The target is a ribbon-helix-helix domain protein from Sutterellaceae, the antitoxin component of a toxin-antitoxin system. The site spans several strands, a neighbouring helical stretch and nearby loops, and the binder was an antibody Fv.

Target sequence: MRRDLVTQVIVEWADGEVDNFATPFEAERYINAMLDELDVPTRAWLEDMAGNKKWDYDIVEDDDGVIRLID

Starting heavy and light chains: VH: EVQLVQSGAEVKKPGSSVKVSCKASGGSFRKSAFSWVRQAPGQGLEWMGAIMILIDIINYAQKFQGRVTITADESTSTAYMELSSLRSEDTAVYYCARRGTKEEPGLYWGQGTLVTVSS VL: NFMLTQPHSVSESPGKTVTISCTRSSGKIGKYQVQWYQQRPGSAPTTVIYETNKRPSGVPDRFSGSIDSSSNSASLTISGLKTEDEADYYCQSTDTVLNVKVFGGGTKLTVL

Folding the sequences together gives this model.
Amino acid sequence: MRRDLVTQVIVEWADGEVDNFATPFEAERYINAMLDELDVPTRAWLEDMAGNKKWDYDIVEDDDGVIRLID
Amino acid sequence: EVQLVQSGAEVKKPGSSVKVSCKASGGSFRKSAFSWVRQAPGQGLEWMGAIMILIDIINYAQKFQGRVTITADESTSTAYMELSSLRSEDTAVYYCARRGTKEEPGLYWGQGTLVTVSS
Amino acid sequence: NFMLTQPHSVSESPGKTVTISCTRSSGKIGKYQVQWYQQRPGSAPTTVIYETNKRPSGVPDRFSGSIDSSSNSASLTISGLKTEDEADYYCQSTDTVLNVKVFGGGTKLTVL
């Protein structure tokens, strides 16, 4: 069982699947490692534990080609 | 081509444990996510849990928390699901399912493993 | 936690159209994508719809998916029914709060 979290990062890919992550750092690690399998995600956002969206992340590629989640 | 081959059928007594294997071929095992889904005779599909291997994130359905353990072995490209404290209600076909890719979306299922729990 | 409710069974004649509903008990159906799986007797499930309305390669275009916000449901529509479409059909969505997948109860389609 994951520890209770105040918020979690939700990532949605082009195939419509969603995954959650404890932090944007964890999400970025996975996104960049999975680019060849899943491509760049279509959306990412922060949710509280009741499922309310707090804010969207912008998904951007930095100068080194690394995908970042910007709030 | 991705293929999933599961271990053979098992007959178990109540109170024991079963460990079902799911050997994957094709694609990158390390970059895989696997779900475990069971189906009791004549019943619907019931999601048990999943593993995202690359980052070692494992999620369980609340119903099975404490009884199910999902693991993976990269050296053999095999995912595992172990269910403990078996009851007759755990009699089911157990499926592993691998998440597809951007080129081949959807969910790709193993052939299923029948586990029968009887005294 | 939410449930996905499907009719237990539906039937229709070859060449006709059937729609199988999938109603979400709490929260909005359209917030997350819905998948549909076909399971023929004795076989493992296969994906017929992903991302609410998209078909994997090899799935005929007579299979389609949709969302109806007013009834809070997703639907699988199969037109031009063929006898090989006789199977069980399951919808599936995601509960991100619990990080789990939720299946509907399943619908047995009979092609008479």

All structures and binding outcomes here were computed, and none was measured. Numbering runs sequentially along each chain rather than by an antibody scheme. Binder residues are marked heavy or light, and all others belong to the target.

Round 1 tried heavy I57L + light G30S; think of the pair as neutral for predicted binding. Heavy 57, in CDR-H2, went from grazing target E26 to grazing N20, while light 30, in CDR-L1, had no consistent partner either way. Both were peripheral, and the start remained the running best.

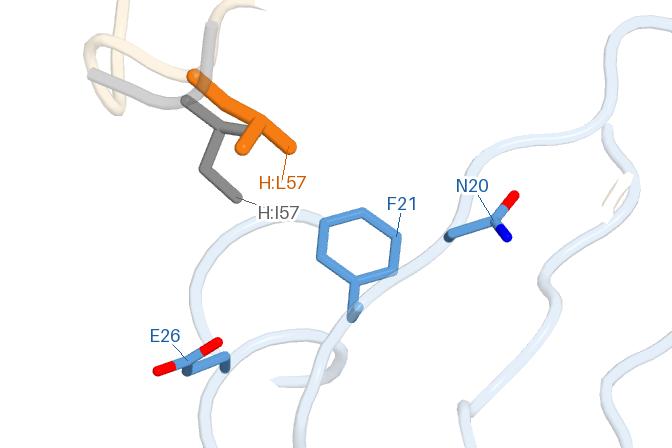
Heavy I57L beside target N20, F21 and E26, with the old side chain gray, the new one orange and target residues blue. Only one of the repeated predictions is pictured each time, with dashes for its possible hydrogen bonds; the text counts only contacts that most of the models share.

With heavy S28N + light Q33S in round 2, modelled binding improved, and both were kept. Heavy 28, in CDR-H1, only brushed target E37 before and after. Light Q33 had rested against target G16, and serine added a hydrogen bond to that residue's backbone. A short hydroxyl side chain plausibly suits the accessible backbone of a glycine, though neither replacement was tested alone.

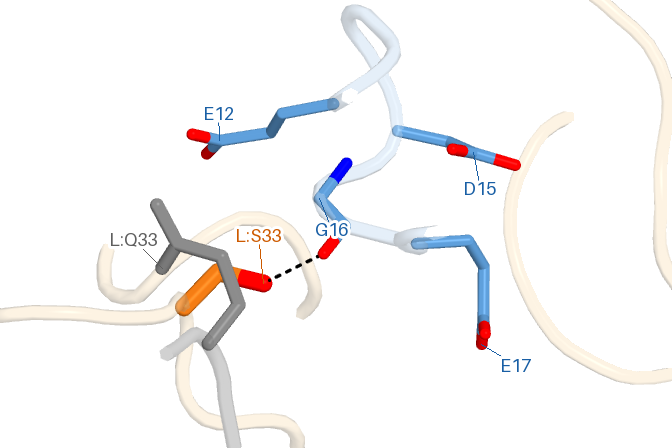
Light Q33S with target E12, D15, G16 and E17.

Round 3 brought light V34L, with no expected effect on affinity. Neither side chain at this CDR-L1 position steadily engaged the target. Heavy R99 lost its contact with target W13 at no evident cost, and the valine stayed.

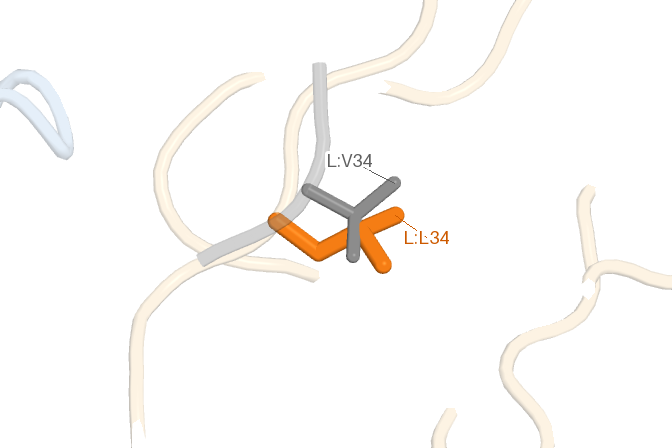
Light V34L, with no target residue near enough to draw.

Introduced in round 4, light K31S improved the predicted affinity and joined the running best. This CDR-L1 lysine had formed a salt bridge with target E47 and a hydrogen bond to the G51 backbone. Serine gave those up but retained the main-chain hydrogen bond to R43, while light Y32 gained packing against E47 and light E51 against G16. Perhaps the smaller residue let its neighbours settle closer; exposed salt bridges often contribute little because water competes for the charges.

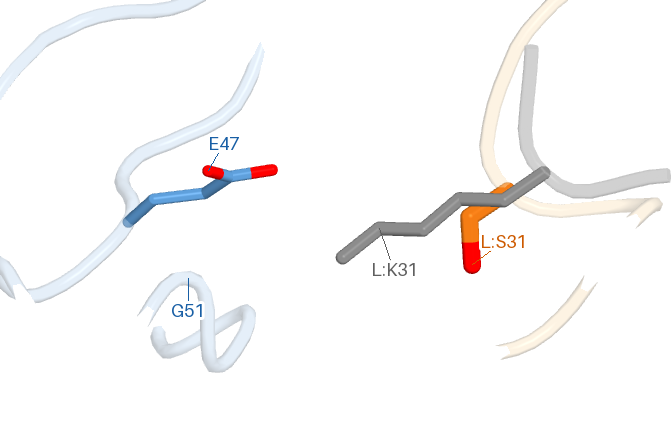
Light K31S with target E47 and G51.

Think of round 5's heavy G100Q as a large downgrade to computed binding. The CDR-H3 glycine had lain just within reach of target D15 and L38. Glutamine pressed against D15, and heavy P105 lost its own contact there. The loop may need glycine's small size or backbone freedom, and the replacement was dropped.

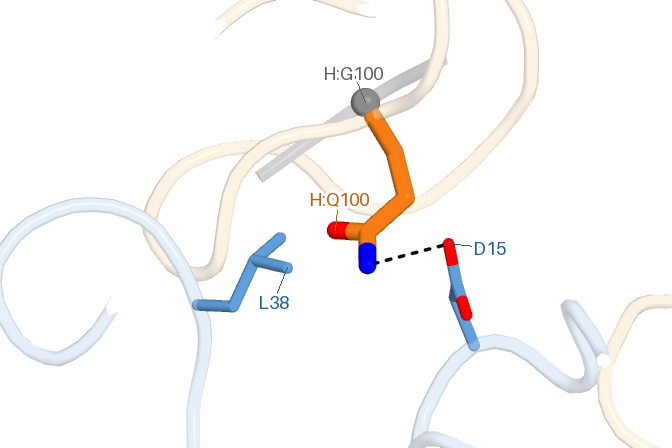
Heavy G100Q with target D15 and L38.

With heavy T101Y + light E51V in round 6, predicted binding held steady. Tyrosine lay against target E37 as threonine had. In CDR-L2, valine removed a like-charge approach to target E12, but exchanged contacts with A14 and G16, including a hydrogen bond, for packing against D15. Heavy R98 gained a salt bridge to E37, while light Y32 and light S33 lost contacts. Gains and losses may have cancelled, and neither replacement was kept.

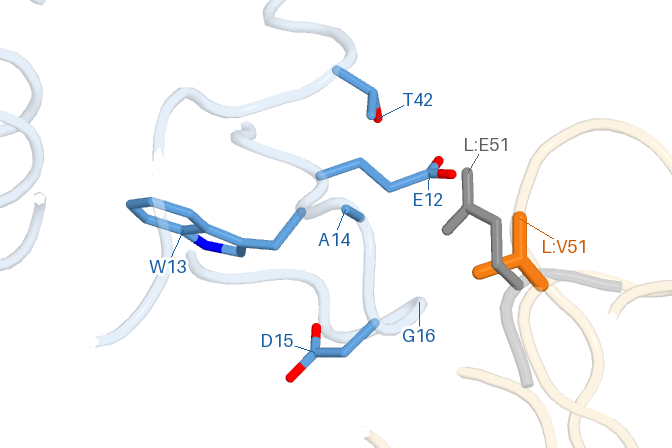
Light E51V with target E12, A14, D15 and G16.

In round 7, the expected effect of heavy R99D on affinity was severely detrimental. The CDR-H3 arginine had made salt bridges to target D15 and D19 while lying against W13, E17 and L38. The variant could not be placed reliably, so its contacts are unknown, but a carboxylate would probably be repelled by this acidic patch. Arginine stayed.

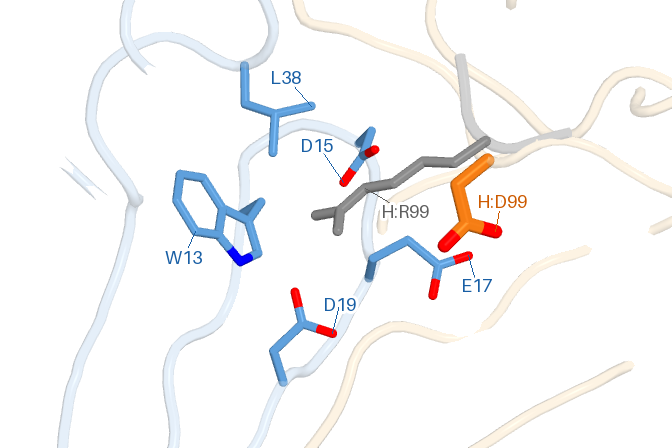
Heavy R99D laid onto the earlier design's pose, with target W13, D15, E17, D19 and L38.

Introduced in round 8, heavy K102R conserved the modelled affinity and was not adopted. Arginine kept the backbone-to-backbone hydrogen bond with target E37 and the contacts with L38 and D39, but lacked lysine's bond to the L35 backbone and its packing against E37. Either long, basic residue seemed adequate at this CDR-H3 position.

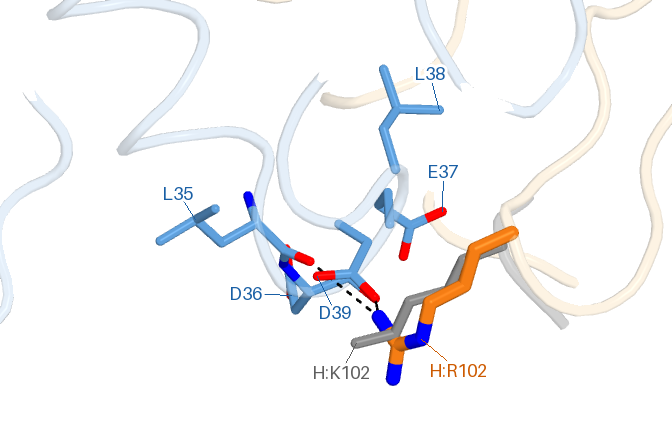
Heavy K102R with target L35, E37, L38 and D39.

Round 9 tried heavy I57F + light T94H; think of it as an upgrade to predicted binding. Heavy 57 had no lasting target contact in either form, and light 94, in CDR-L3, touched target V18 in both. Histidine might cover that valine better, but the contacts do not explain the gain or show which replacement supplied it. Both were carried forward.

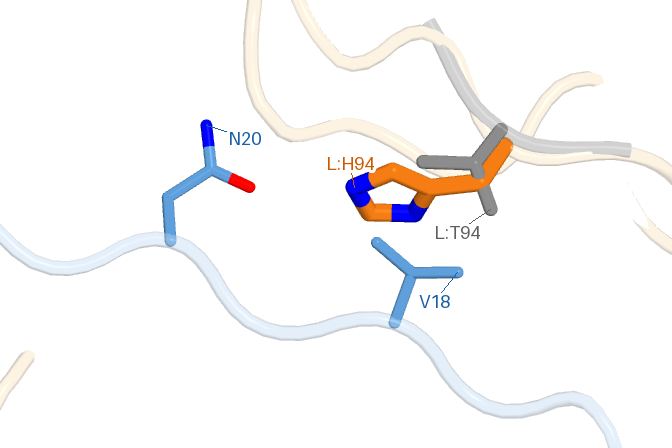
Light T94H with target V18 and N20.

With heavy M52L + light H94D in round 10, computed binding weakened sharply, and the pair was discarded. The CDR-H2 methionine had stretched across target D19, F21 and Y30, whereas the branched leucine reached only Y30. Aspartate still met V18 but brought negative charge toward an acidic surface. From this round alone, either could have been responsible.

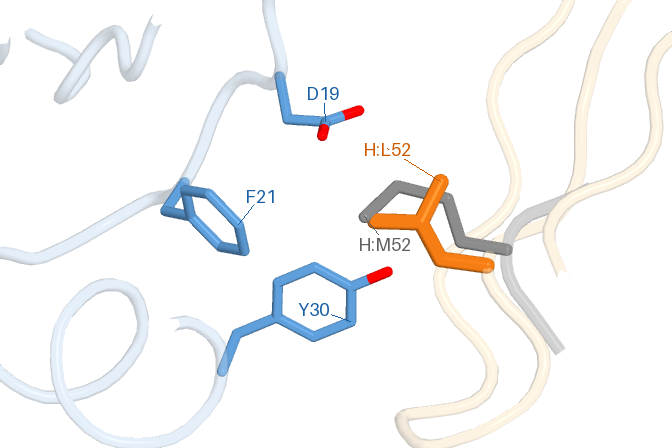
Heavy M52L with target D19, F21 and Y30.

Round 11's heavy L54H + heavy R99M had a strongly detrimental effect on predicted affinity. Heavy L54 had offered a nonpolar surface to target Y30 and M34, and heavy R99 had paired with D15 and D19. No dependable binding geometry emerged for the variant, which was set aside. Losing the positive charge would fit round 7, although the more polar histidine may also have hurt.

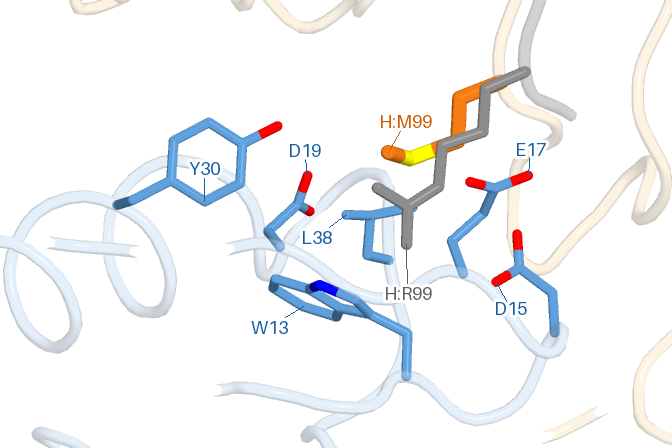
Heavy R99M with target W13, D15, E17, D19 and L38.

Introduced in round 12, light T96L badly compromised the expected affinity. The CDR-L3 threonine had hydrogen-bonded to target E47 and, through its backbone, to Q8 and N20. Leucine touched I10 and V18 but made none of those bonds. This spot apparently preferred a small polar residue to extra hydrophobic bulk, and threonine remained.

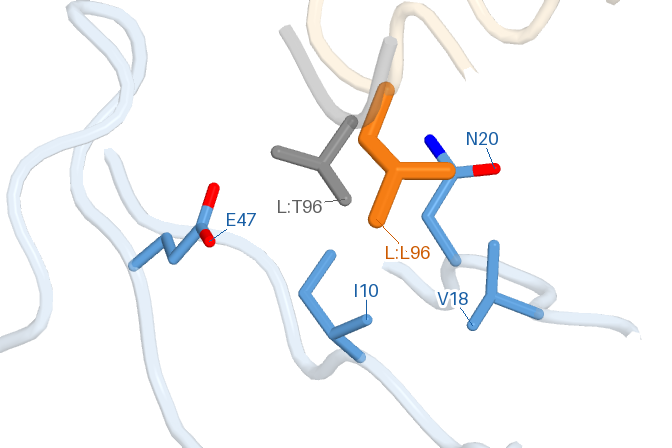
Light T96L with target I10, V18, N20 and E47.

Think of round 13's heavy G100L + light Y32W as a major downgrade to modelled binding. Leucine, like glycine, only skimmed target D15 and L38. Light Y32 had leaned on target W45 and hydrogen-bonded to E47, whereas tryptophan, lacking the hydroxyl, merely grazed E12 and R43. Given round 5, losing the glycine could also have contributed. Neither was kept.

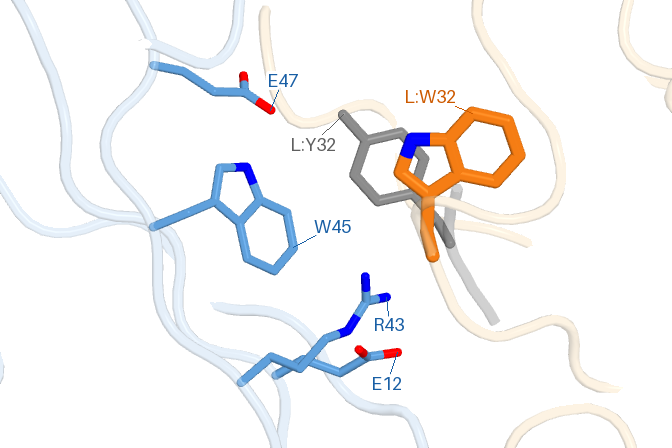
Light Y32W with target E12, R43, W45 and E47.

With heavy L54A + light V97L in round 14, predicted binding weakened greatly, leaving the running best unchanged. Alanine still reached target Y30 but lost M34. In CDR-L3, leucine turned glancing contacts with M49, A50 and G51 into closer packing. Lost hydrophobic coverage of the helix or crowding at the loop could account for the drop.

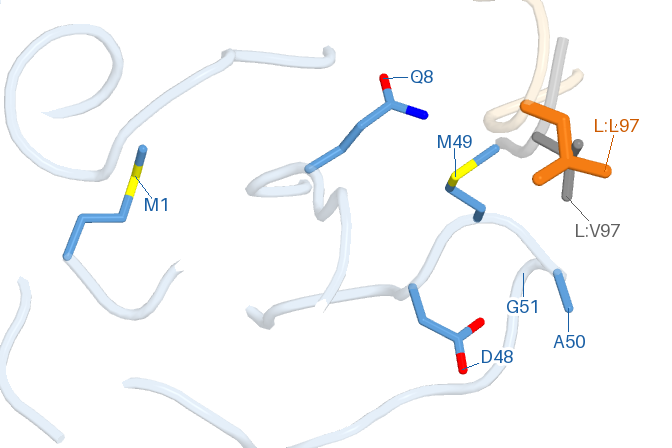
Light V97L with target Q8, M49, A50 and G51.

Round 15 tested light H94D alone, and its computed effect on affinity was again severely detrimental. Contact with target V18 persisted, although heavy P105 lost touch with D15. Since V18 lies between E17 and D19, charge repulsion is a reasonable inference. Histidine stayed, and because aspartate sufficed for a large loss, round 10 says little about heavy M52L.

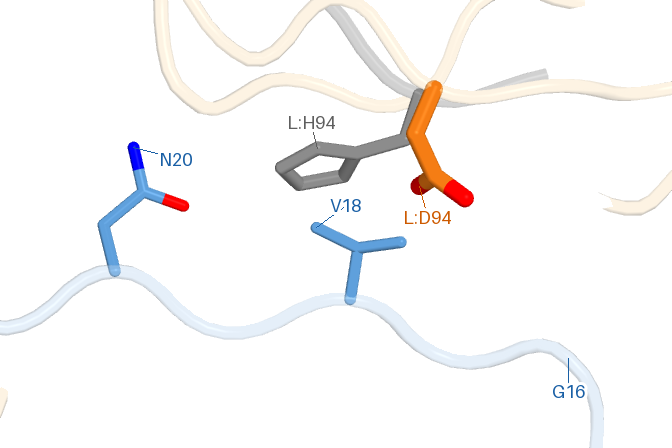
Light H94D with target G16, V18 and N20.

Introduced in round 16, heavy A33T + heavy I53V gave an improved predicted affinity, and both were kept. Unlike alanine, the CDR-H1 threonine just reached target Y30, while heavy 53 stayed out of regular contact. Elsewhere, heavy N59 gained a hydrogen bond to N20 and light N99 one to Q8, as light T96 lost its bond to N20. This suggests a subtle resettling of the loops, attributable to neither replacement individually.

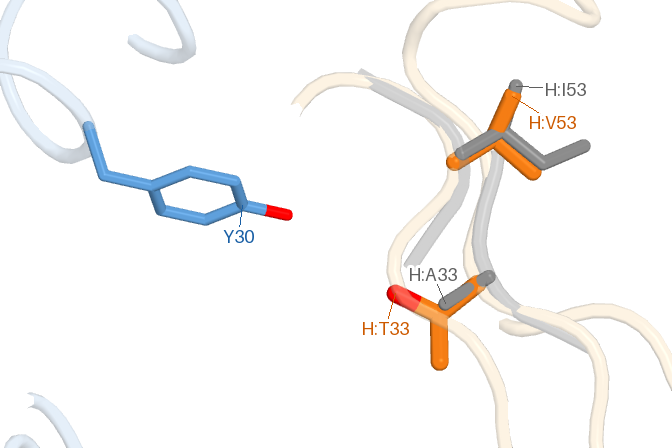
Heavy A33T + heavy I53V with target Y30.

Think of round 17's light V100A as an upgrade to expected binding, and it too was kept. Neither residue at this CDR-L3 position held a contact with the target, so the contacts leave the gain unexplained.

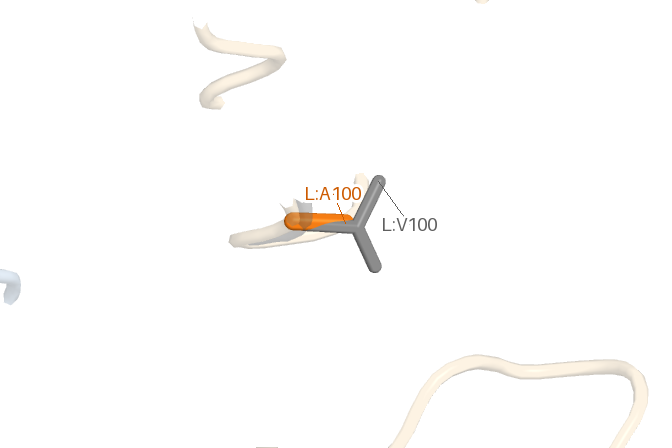
Light V100A, with no target residue close enough to show.

The overall best combined heavy S28N + A33T + I53V + I57F with light K31S + Q33S + T94H + V100A. It was predicted to bind far better than the start, with a confidently modelled interface.

Its sequence: VH: EVQLVQSGAEVKKPGSSVKVSCKASGGNFRKSTFSWVRQAPGQGLEWMGAIMVLIDFINYAQKFQGRVTITADESTSTAYMELSSLRSEDTAVYYCARRGTKEEPGLYWGQGTLVTVSS VL: NFMLTQPHSVSESPGKTVTISCTRSSGKIGSYSVQWYQQRPGSAPTTVIYETNKRPSGVPDRFSGSIDSSSNSASLTISGLKTEDEADYYCQSHDTVLNAKVFGGGTKLTVL

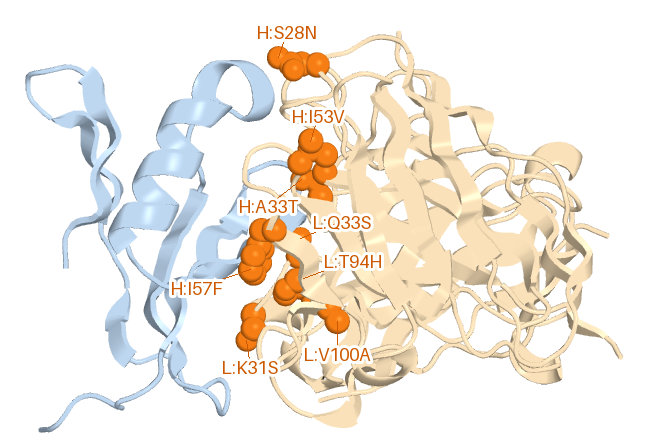
The whole final complex, with the target pale blue, the binder pale orange and side chains that differ from the start as orange spheres.

For this target, the predictions favor basic residues facing the acidic patches, above all arginine at heavy 99 against D15 and D19. Heavy K31 paired with D36 and light K101 with E17, and heavy 102 accepted lysine or arginine. They also favor a nonpolar CDR-H2 surface around Y30, supplied here by heavy M52, heavy L54 and heavy I55.

On the light chain, the predictions favor hydroxyl-bearing residues: serines at light 31 and light 33, with light Y32 and light T96 hydrogen-bonding to E47, where a salt bridge was dispensable. Keep histidine over V18 at light 94, glycine at heavy 100 and alanine at light 100. The predictions argue against acidic residues at heavy 99 or light 94, bulk at heavy 100, and trading the hydrogen bonds of light T96 for hydrophobic contact.